Client: The target is a putative peptidoglycan-binding domain-containing protein from Oscillatoriales.

Target sequence: MLDQRILERGSQGEEVKEIQQILLNMGYDLGKPGVDGTFGPETEAAVKNFQGDINLQYPEATVIMDGKVDRQTWFFLKKSRS

Starting nanobody: DVQLVESGGGLVQAGGSLRLSCAASGFTFSSSAMYWGRQAPGKGREWVSGIIPGGDRTAYASSVKGRFTISRDNAKNTLYLQMNNLKPEDTALYYCARLPTDGVYFIGFGNAHWGQGTQVTVSS

The two are predicted to dock like this:
Amino acid sequence: MLDQRILERGSQGEEVKEIQQILLNMGYDLGKPGVDGTFGPETEAAVKNFQGDINLQYPEATVIMDGKVDRQTWFFLKKSRS
Amino acid sequence: DVQLVESGGGLVQAGGSLRLSCAASGFTFSSSAMYWGRQAPGKGREWVSGIIPGGDRTAYASSVKGRFTISRDNAKNTLYLQMNNLKPEDTALYYCARLPTDGVYFIGFGNAHWGQGTQVTVSS
Repeated sequence: MLDQRILERGSQGEEVKEIQQILLNMGYDLGKPGVDGTFGPETEAAVKNFQGDINLQYPEATVIMDGKVDRQTWFFLKKSRS
Repeated sequence: DVQLVESGGGLVQAGGSLRLSCAASGFTFSSSAMYWGRQAPGKGREWVSGIIPGGDRTAYASSVKGRFTISRDNAKNTLYLQMNNLKPEDTALYYCARLPTDGVYFIGFGNAHWGQGTQVTVSS
């Protein structure tokens, strides 16, 4: 669905597993919890790292590196899926 | 063999400055995006700054923006991080990293080759 909810520290569920799997496949460190469907501090750090890469790669992007998966971060996560 | 050797770390008082260097060999430096990351004890690796191969676009974590400046000298195969107004929370092992650019994958701080790191300790 194009209307994805914002994921942040404390979020749970299948959408959290989805972004965790995408991040893991791209090599981001999720720590020991891995893909567990719980948006913990390790997942937050991975999202911040991914957001830094977006801002470097895409000159028109102005993603806030806050570790929250908003509409723009969702877009790049889905776009980065090979 | 890819080699990344960081230097320039040390002990510095809060408010001070350091310039880190990363000497690169074993790959085409001028064609690679380069990154600085850091890791404090008991914490995960933190993306600090990145720079594209041409050097004309940079990005910074919000915690260091305005205080740190990444740069590169492609003729010397060297990456730099100028760190100003250092704070105790900047204490960490700092390492440079590169992502091989084969034209397919640019995103991937986690997939980077990492150096051994240089310790920066900021005392209050």

Consultant: All structures and effects of substitutions discussed here are computed predictions rather than measurements.

Client: Numbering sequentially along each chain, what happens with Arg57Met in the nanobody's CDR2 and Asn111Ile in its CDR3?

Consultant: Predicted binding is reduced. In the starting design, Arg57 hydrogen-bonds to the backbone of target Leu56 and rests against target Pro59, while Asn111 hydrogen-bonds to the backbone of target Met26. Neither hydrophobic replacement has a side chain that can donate such a bond, which may explain the loss, but the variant cannot be placed reliably on the target. The start remains the running best.

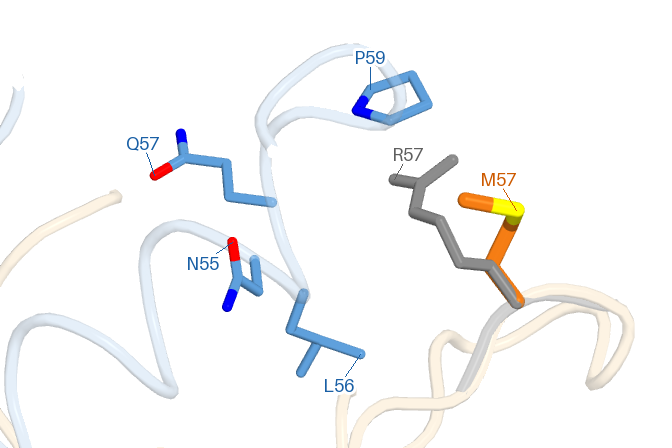
Arg57Met is overlaid on the earlier pose near target Leu56 and Pro59, with the old side chain gray, the new one orange and target residues blue. Dashes in these pictures mark polar contacts in a single prediction; the description keeps to bonds found in a majority of the models.

Client: What about Ile107Phe with Asn111Arg, both in CDR3?

Consultant: This variant comes out ahead in the prediction and becomes the running best. Ile107 only grazes target Gln57, whereas Phe107 lies against the target's Phe50, Asp53, Ile54, Gln57 and Tyr58. Arg111 keeps the hydrogen bond to the backbone of target Met26 and adds one to that of target Asn25. An aromatic ring plausibly suits the partly aromatic patch, and arginine offers a longer reach, but their contributions cannot be separated.

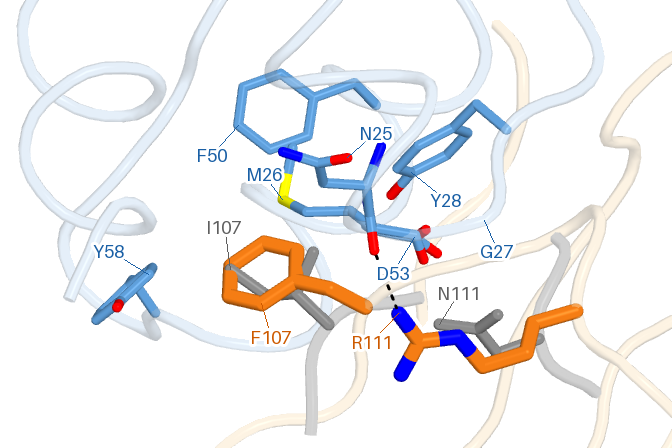
Ile107Phe and Asn111Arg are shown with target Asn25, Met26, Phe50, Asp53 and Tyr58.

Client: How does Tyr35Arg in CDR1 fare?

Consultant: It is predicted to boost binding, and it is carried forward. Tyr35 leans on target Leu56, while Arg35 meets target Asn49 and forms a salt bridge with target Asp53. The nanobody also shifts, so that its Arg45 pairs with target Asp29 and its Leu99 reaches target Asp53, although its Ala59 and Tyr105 lose contacts. The gain may come from matching these acidic residues, from the new placement, or both.

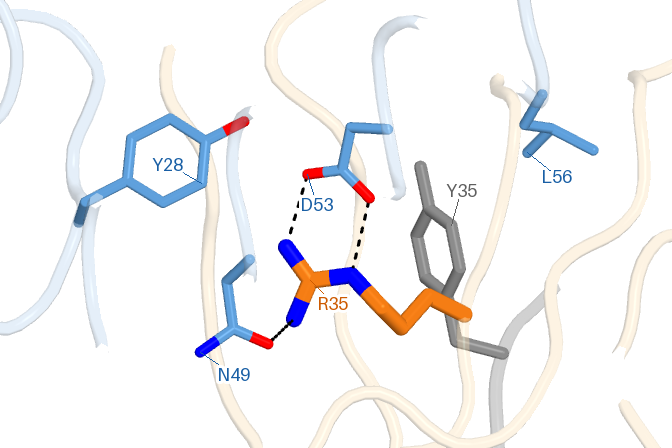
Tyr35Arg is shown among target Tyr28, Asn49, Asp53 and Leu56.

Client: And Phe106Lys together with Ala112Leu, in CDR3?

Consultant: Predicted affinity is higher, so both join the running best. Lys106 has no stable partner, giving up the phenylalanine's contacts with target Phe50 and Tyr58. Leu112 keeps the alanine's main-chain hydrogen bond with target Met26 and its contact with target Gly27, and extends to target Tyr28. That added packing may outweigh the losses, which include hydrogen bonds from binder Arg111 and Trp114, though this pair isolates neither substitution.

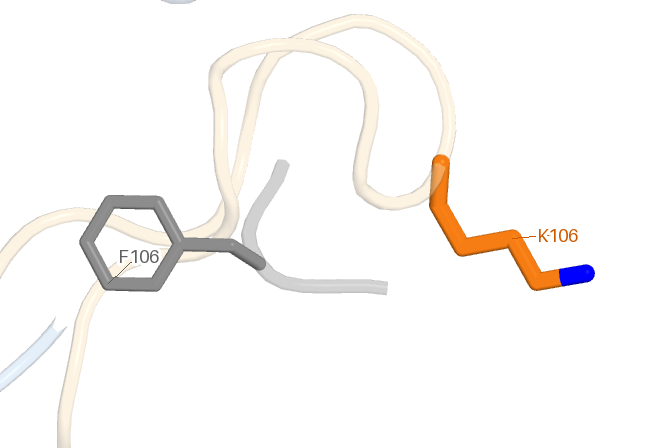
Phe106Lys is shown with the old binder overlaid on the new pose and no target residue near enough to draw.

Client: What do Ser32Tyr in CDR1 and Leu112Ala do?

Consultant: The variant is predicted to bind worse and is set aside. Binder position 32 makes no lasting contact as either residue. Ala112 retains the main-chain bond but falls short of target Tyr28, and binder Arg35 loses its hydrogen bond to target Asn49. This fits a useful role for leucine's bulk, without excluding an indirect effect of Tyr32.

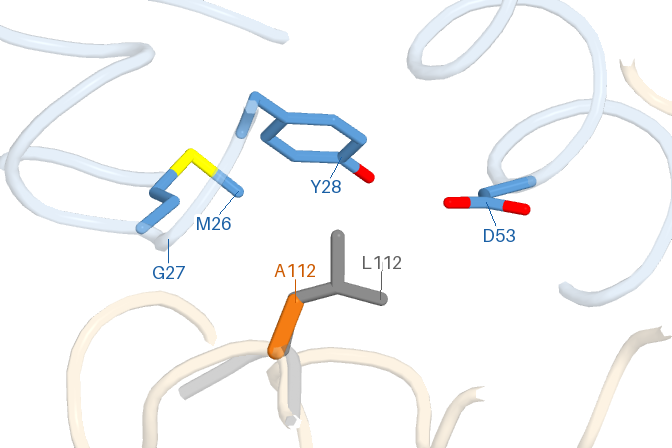
Leu112Ala is shown beside target Met26, Gly27 and Tyr28.

Client: How about Arg35His with Arg57Asn?

Consultant: Predicted binding is greatly reduced, and both arginines stay. In the running best, Arg35 bonds to target Asn49 and Asp53, and Arg57 to the backbone of target Leu56. The replacements are shorter and largely uncharged, so they may fail to reach these partners. With no dependable pose for the variant, the cause remains uncertain.

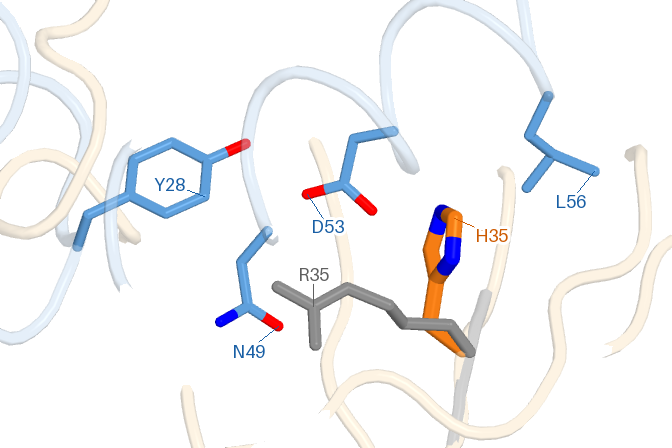
Arg35His is overlaid on the earlier pose near target Asn49 and Asp53.

Client: What follows from Leu99Gly and Arg111Ser in CDR3?

Consultant: They come out far behind in the prediction, leaving the running best as it is. Gly99 has no side chain to replace the leucine's packing against target Asp53 and Gln57. Ser111 touches target Gly27 but loses the arginine's contact with target Met26. The binder moves, and its Leu112 lets go of target Met26 and Tyr28. Trimming both side chains probably removes support for the loop.

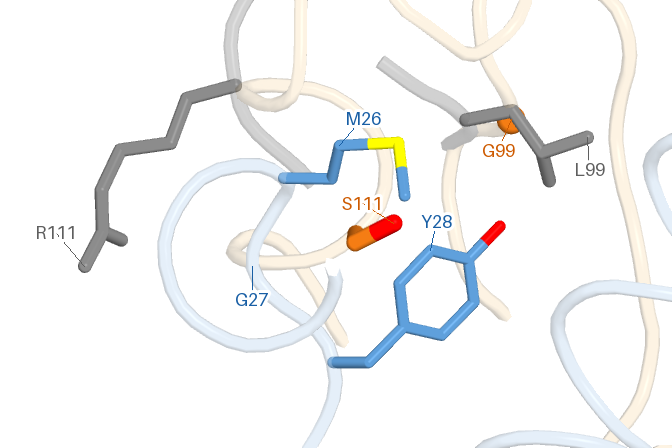
Arg111Ser and Leu99Gly are shown with the old binder overlaid on the new pose, alongside target Met26, Gly27 and Tyr28.

Client: And Leu99Asn with Leu112Lys?

Consultant: Predicted affinity is much lower, so the leucines remain. Asn99 only brushes target Asp53 and Leu56, where leucine sits against target Asp53 and Gln57. Lys112 loses the whole target stretch from Met26 to Tyr28, including the main-chain bond. Binder Phe107 picks up target Met26, but nonpolar packing seems preferable at one or both substituted positions.

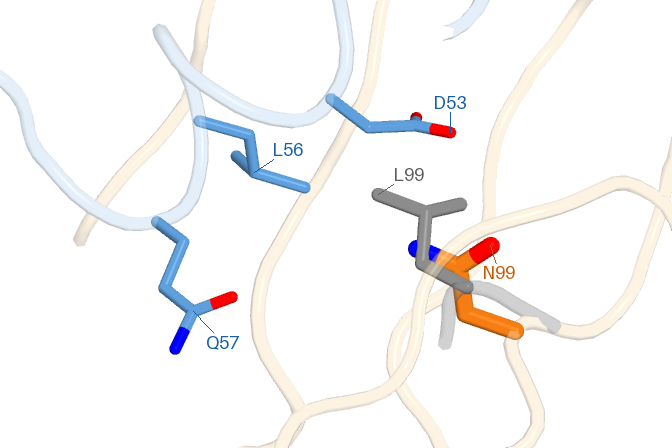
Leu99Asn is shown with target Asp53, Leu56 and Gln57.

Client: What about Ile52Leu in CDR2, paired with Leu112Ala?

Consultant: The pair is predicted to diminish binding and is not kept. Leu52 holds the isoleucine's contact with target Leu56 and adds target Gln57, while Ala112 again loses target Tyr28. Since both variants that restore this alanine fall behind, the lost packing is a reasonable suspect in this pose.

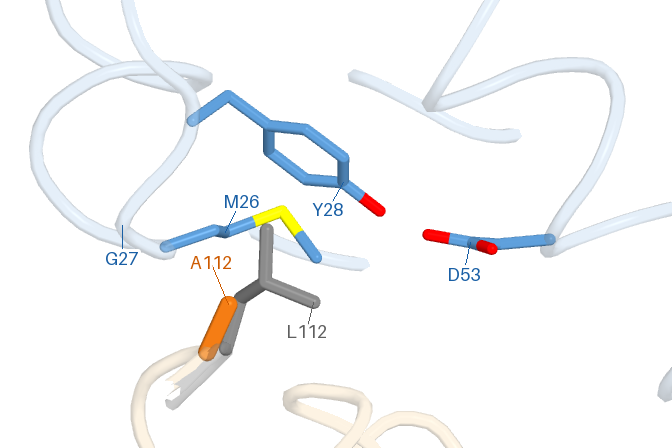
Leu112Ala is shown with target Met26, Gly27, Tyr28 and Asp53.

Client: What does Arg111Lys do alone?

Consultant: Predicted binding is essentially unchanged, and Arg111 stays. Arginine lies against target Met26 and Gly27, and lysine keeps only the former. Either long, positively charged side chain apparently serves in this arrangement.

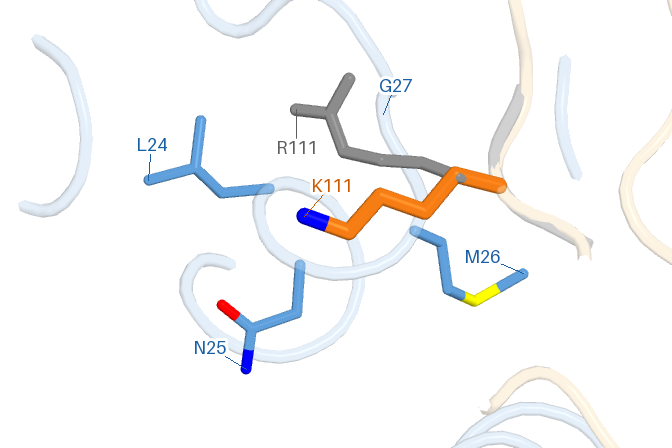
Arg111Lys is shown next to target Leu24, Asn25, Met26 and Gly27.

Client: How does Arg35Asn fare with Ile51Val in CDR2?

Consultant: Predicted binding is improved, making this the running best. The local contacts do not explain it: Asn35 gives up the arginine's bonds to target Asn49 and Asp53, and residue 51 only skims target Leu56 either way. However, the binder settles differently. Its Gly108 backbone bonds to target Gln57 and its Phe109 gains target Phe50 and Asp53, while its Trp47 and Leu112 lose backbone bonds. Better seating of CDR3 may outweigh the lost salt bridge, though neither substitution can be credited alone.

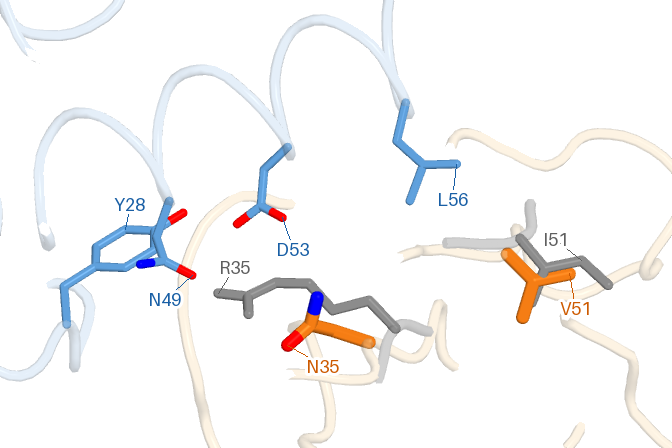
Arg35Asn and Ile51Val are shown with target Tyr28, Asn49, Asp53 and Leu56.

Client: What happens with Phe107Val and Arg111Tyr?

Consultant: This variant is predicted to bind far worse and is dropped. In the running best, Phe107 now rests on target Tyr58 and Lys79. Arg111 shares a main-chain bond with target Met26, lies against target Tyr28 and forms a salt bridge with target Asp53. Valine offers less surface and tyrosine lacks the charge, so either could be responsible, but no trustworthy pose emerges to tell.

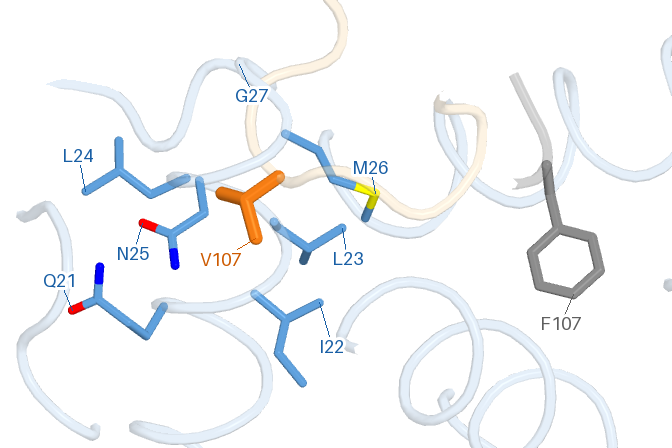
Phe107Val is overlaid on the earlier pose, with target residues Gln21 through Gly27 drawn.

Client: And Gly50Val alone, in CDR2?

Consultant: Predicted affinity is sharply lower, so glycine stays. Gly50 sits at the edge of contact with target Leu56, and the valine variant finds no convincing placement. There may be no room for a branched side chain, or the backbone may need glycine's freedom.

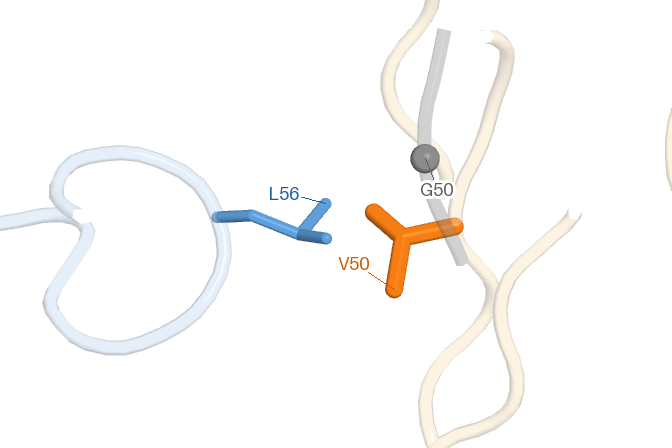
Gly50Val is shown beside target Leu56.

Client: What about Gly108Arg in CDR3?

Consultant: It comes out well behind in the prediction and is not retained. Gly108 bonds through its backbone to target Gln57, whereas arginine finds no consistent partner. Its neighbors suffer too: binder Phe107 loses target Lys79, and binder Phe109 loses target Tyr58 and Phe76. Contacts gained elsewhere do not compensate. Glycine probably allows the loop shape that presents both rings.

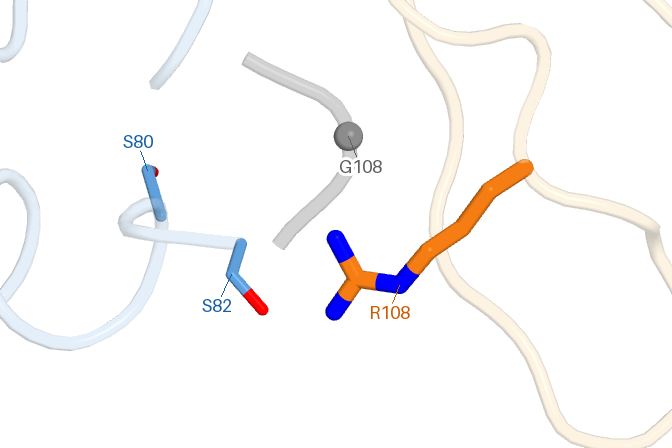
Gly108Arg is shown with the old binder overlaid on the new pose, near target Ser80 and Ser82.

Client: How do Tyr105Phe and Gly110Tyr fare in the same loop?

Consultant: They are predicted to diminish binding greatly, and neither is kept. Tyr105 hardly reaches target Asn25, while Phe105 nestles among the target's Phe50, Tyr58, Phe76, Lys79 and Ser80. Tyr110 trades glycine's backbone bond to target Tyr28 for another hydrogen bond and packing there and on target Met26. But the pose changes, and binder Phe107 and Gly108 lose their partners. The new contacts seem to displace a more favorable arrangement.

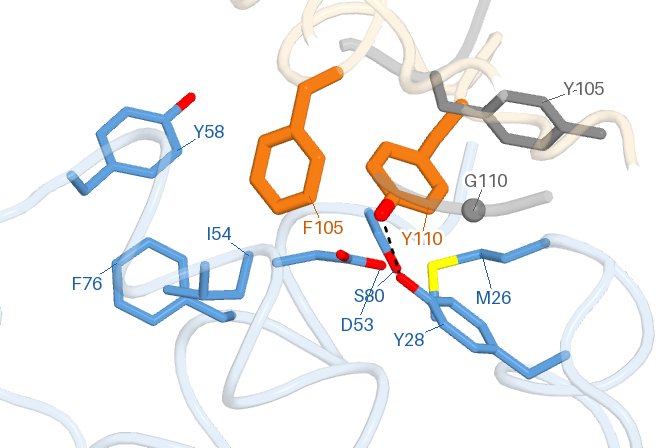
Tyr105Phe and Gly110Tyr are shown with target Met26, Tyr28, Tyr58, Phe76 and Ser80.

Client: And Gly50Tyr with Phe107Ile?

Consultant: Predicted binding is much reduced, so the running best stands. The variant's placement is too uncertain to read contacts from. Tyrosine adds bulk where Gly50 approaches target Leu56, and isoleucine removes the ring that meets target Tyr58 and Lys79. Given Gly50Val, position 50 could account for the drop by itself.

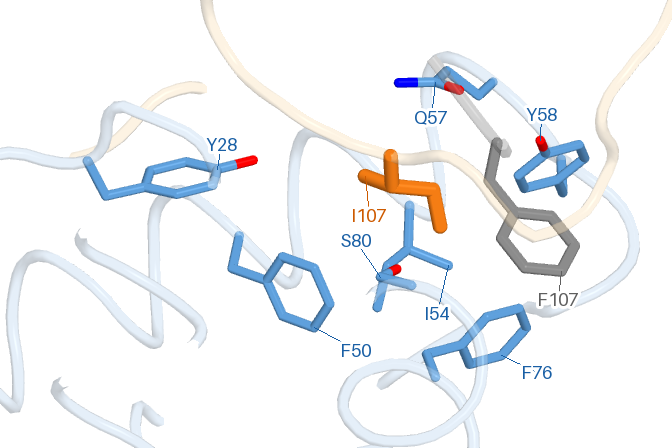
Phe107Ile is shown among target Phe50, Ile54, Gln57, Tyr58 and Phe76.

Client: What does Phe109Leu do in CDR3?

Consultant: Predicted affinity is far lower, and phenylalanine stays. Its ring contacts the target's Phe50, Asp53, Ile54, Gln57, Tyr58 and Phe76, whereas leucine merely grazes target Met26. The backbone bonds from binder Gly108 and Gly110 also disappear. Hydrophobicity alone seems insufficient here, and the broad, flat ring probably anchors the surrounding loop.

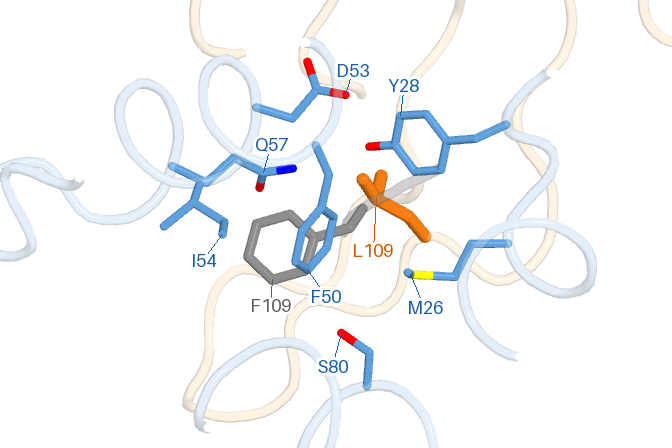
Phe109Leu is shown with target Met26, Phe50, Asp53, Ile54 and Gln57.

Client: Which design is best overall?

Consultant: The one carrying Tyr35Asn, Ile51Val, Phe106Lys, Ile107Phe, Asn111Arg and Ala112Leu. It is predicted to bind far better than the start, with a confidently modelled interface.

Its sequence is: DVQLVESGGGLVQAGGSLRLSCAASGFTFSSSAMNWGRQAPGKGREWVSGVIPGGDRTAYASSVKGRFTISRDNAKNTLYLQMNNLKPEDTALYYCARLPTDGVYKFGFGRLHWGQGTQVTVSS

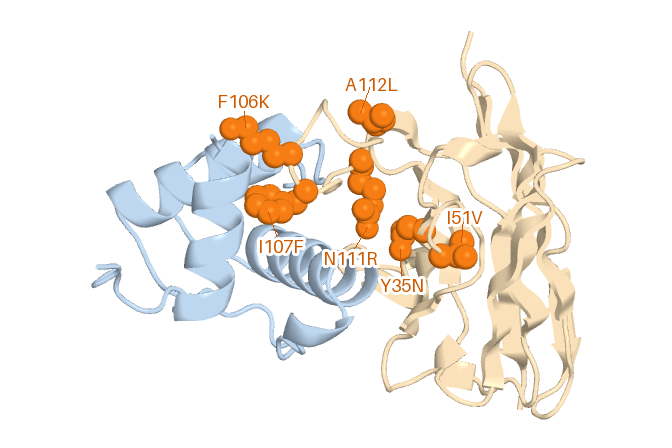
The whole final complex shows the target in pale blue and the binder in pale orange, with side chains that differ from the start as orange spheres.

Client: What does this target want from a binder?

Consultant: The predictions favor a CDR3 that sets Phe109 into the patch around target Phe50, Ile54, Tyr58 and Phe76, with Phe107 alongside on target Tyr58 and Lys79. Binder glycines 108 and 110 supply backbone bonds to target Gln57 and Tyr28. A long, positive side chain suits binder position 111, where arginine ends up paired with target Asp53. Leucine is favored at binder 99 and, at least in an earlier pose, at 112.

Around that core, binder Arg45 pairs with target Asp29, and binder Trp47 covers target Asn49, Gly52 and Met65 while bonding to target Asp53. The binder's Ile52, Ala59 and Arg57 gather around target Leu56, offering nonpolar packing and a hydrogen bond to its backbone. A salt bridge from binder position 35 appears dispensable.

The clearest warnings come from single substitutions in the binder: the predictions favor avoiding added bulk at Gly50 and Gly108, and keeping the aromatic ring of Phe109.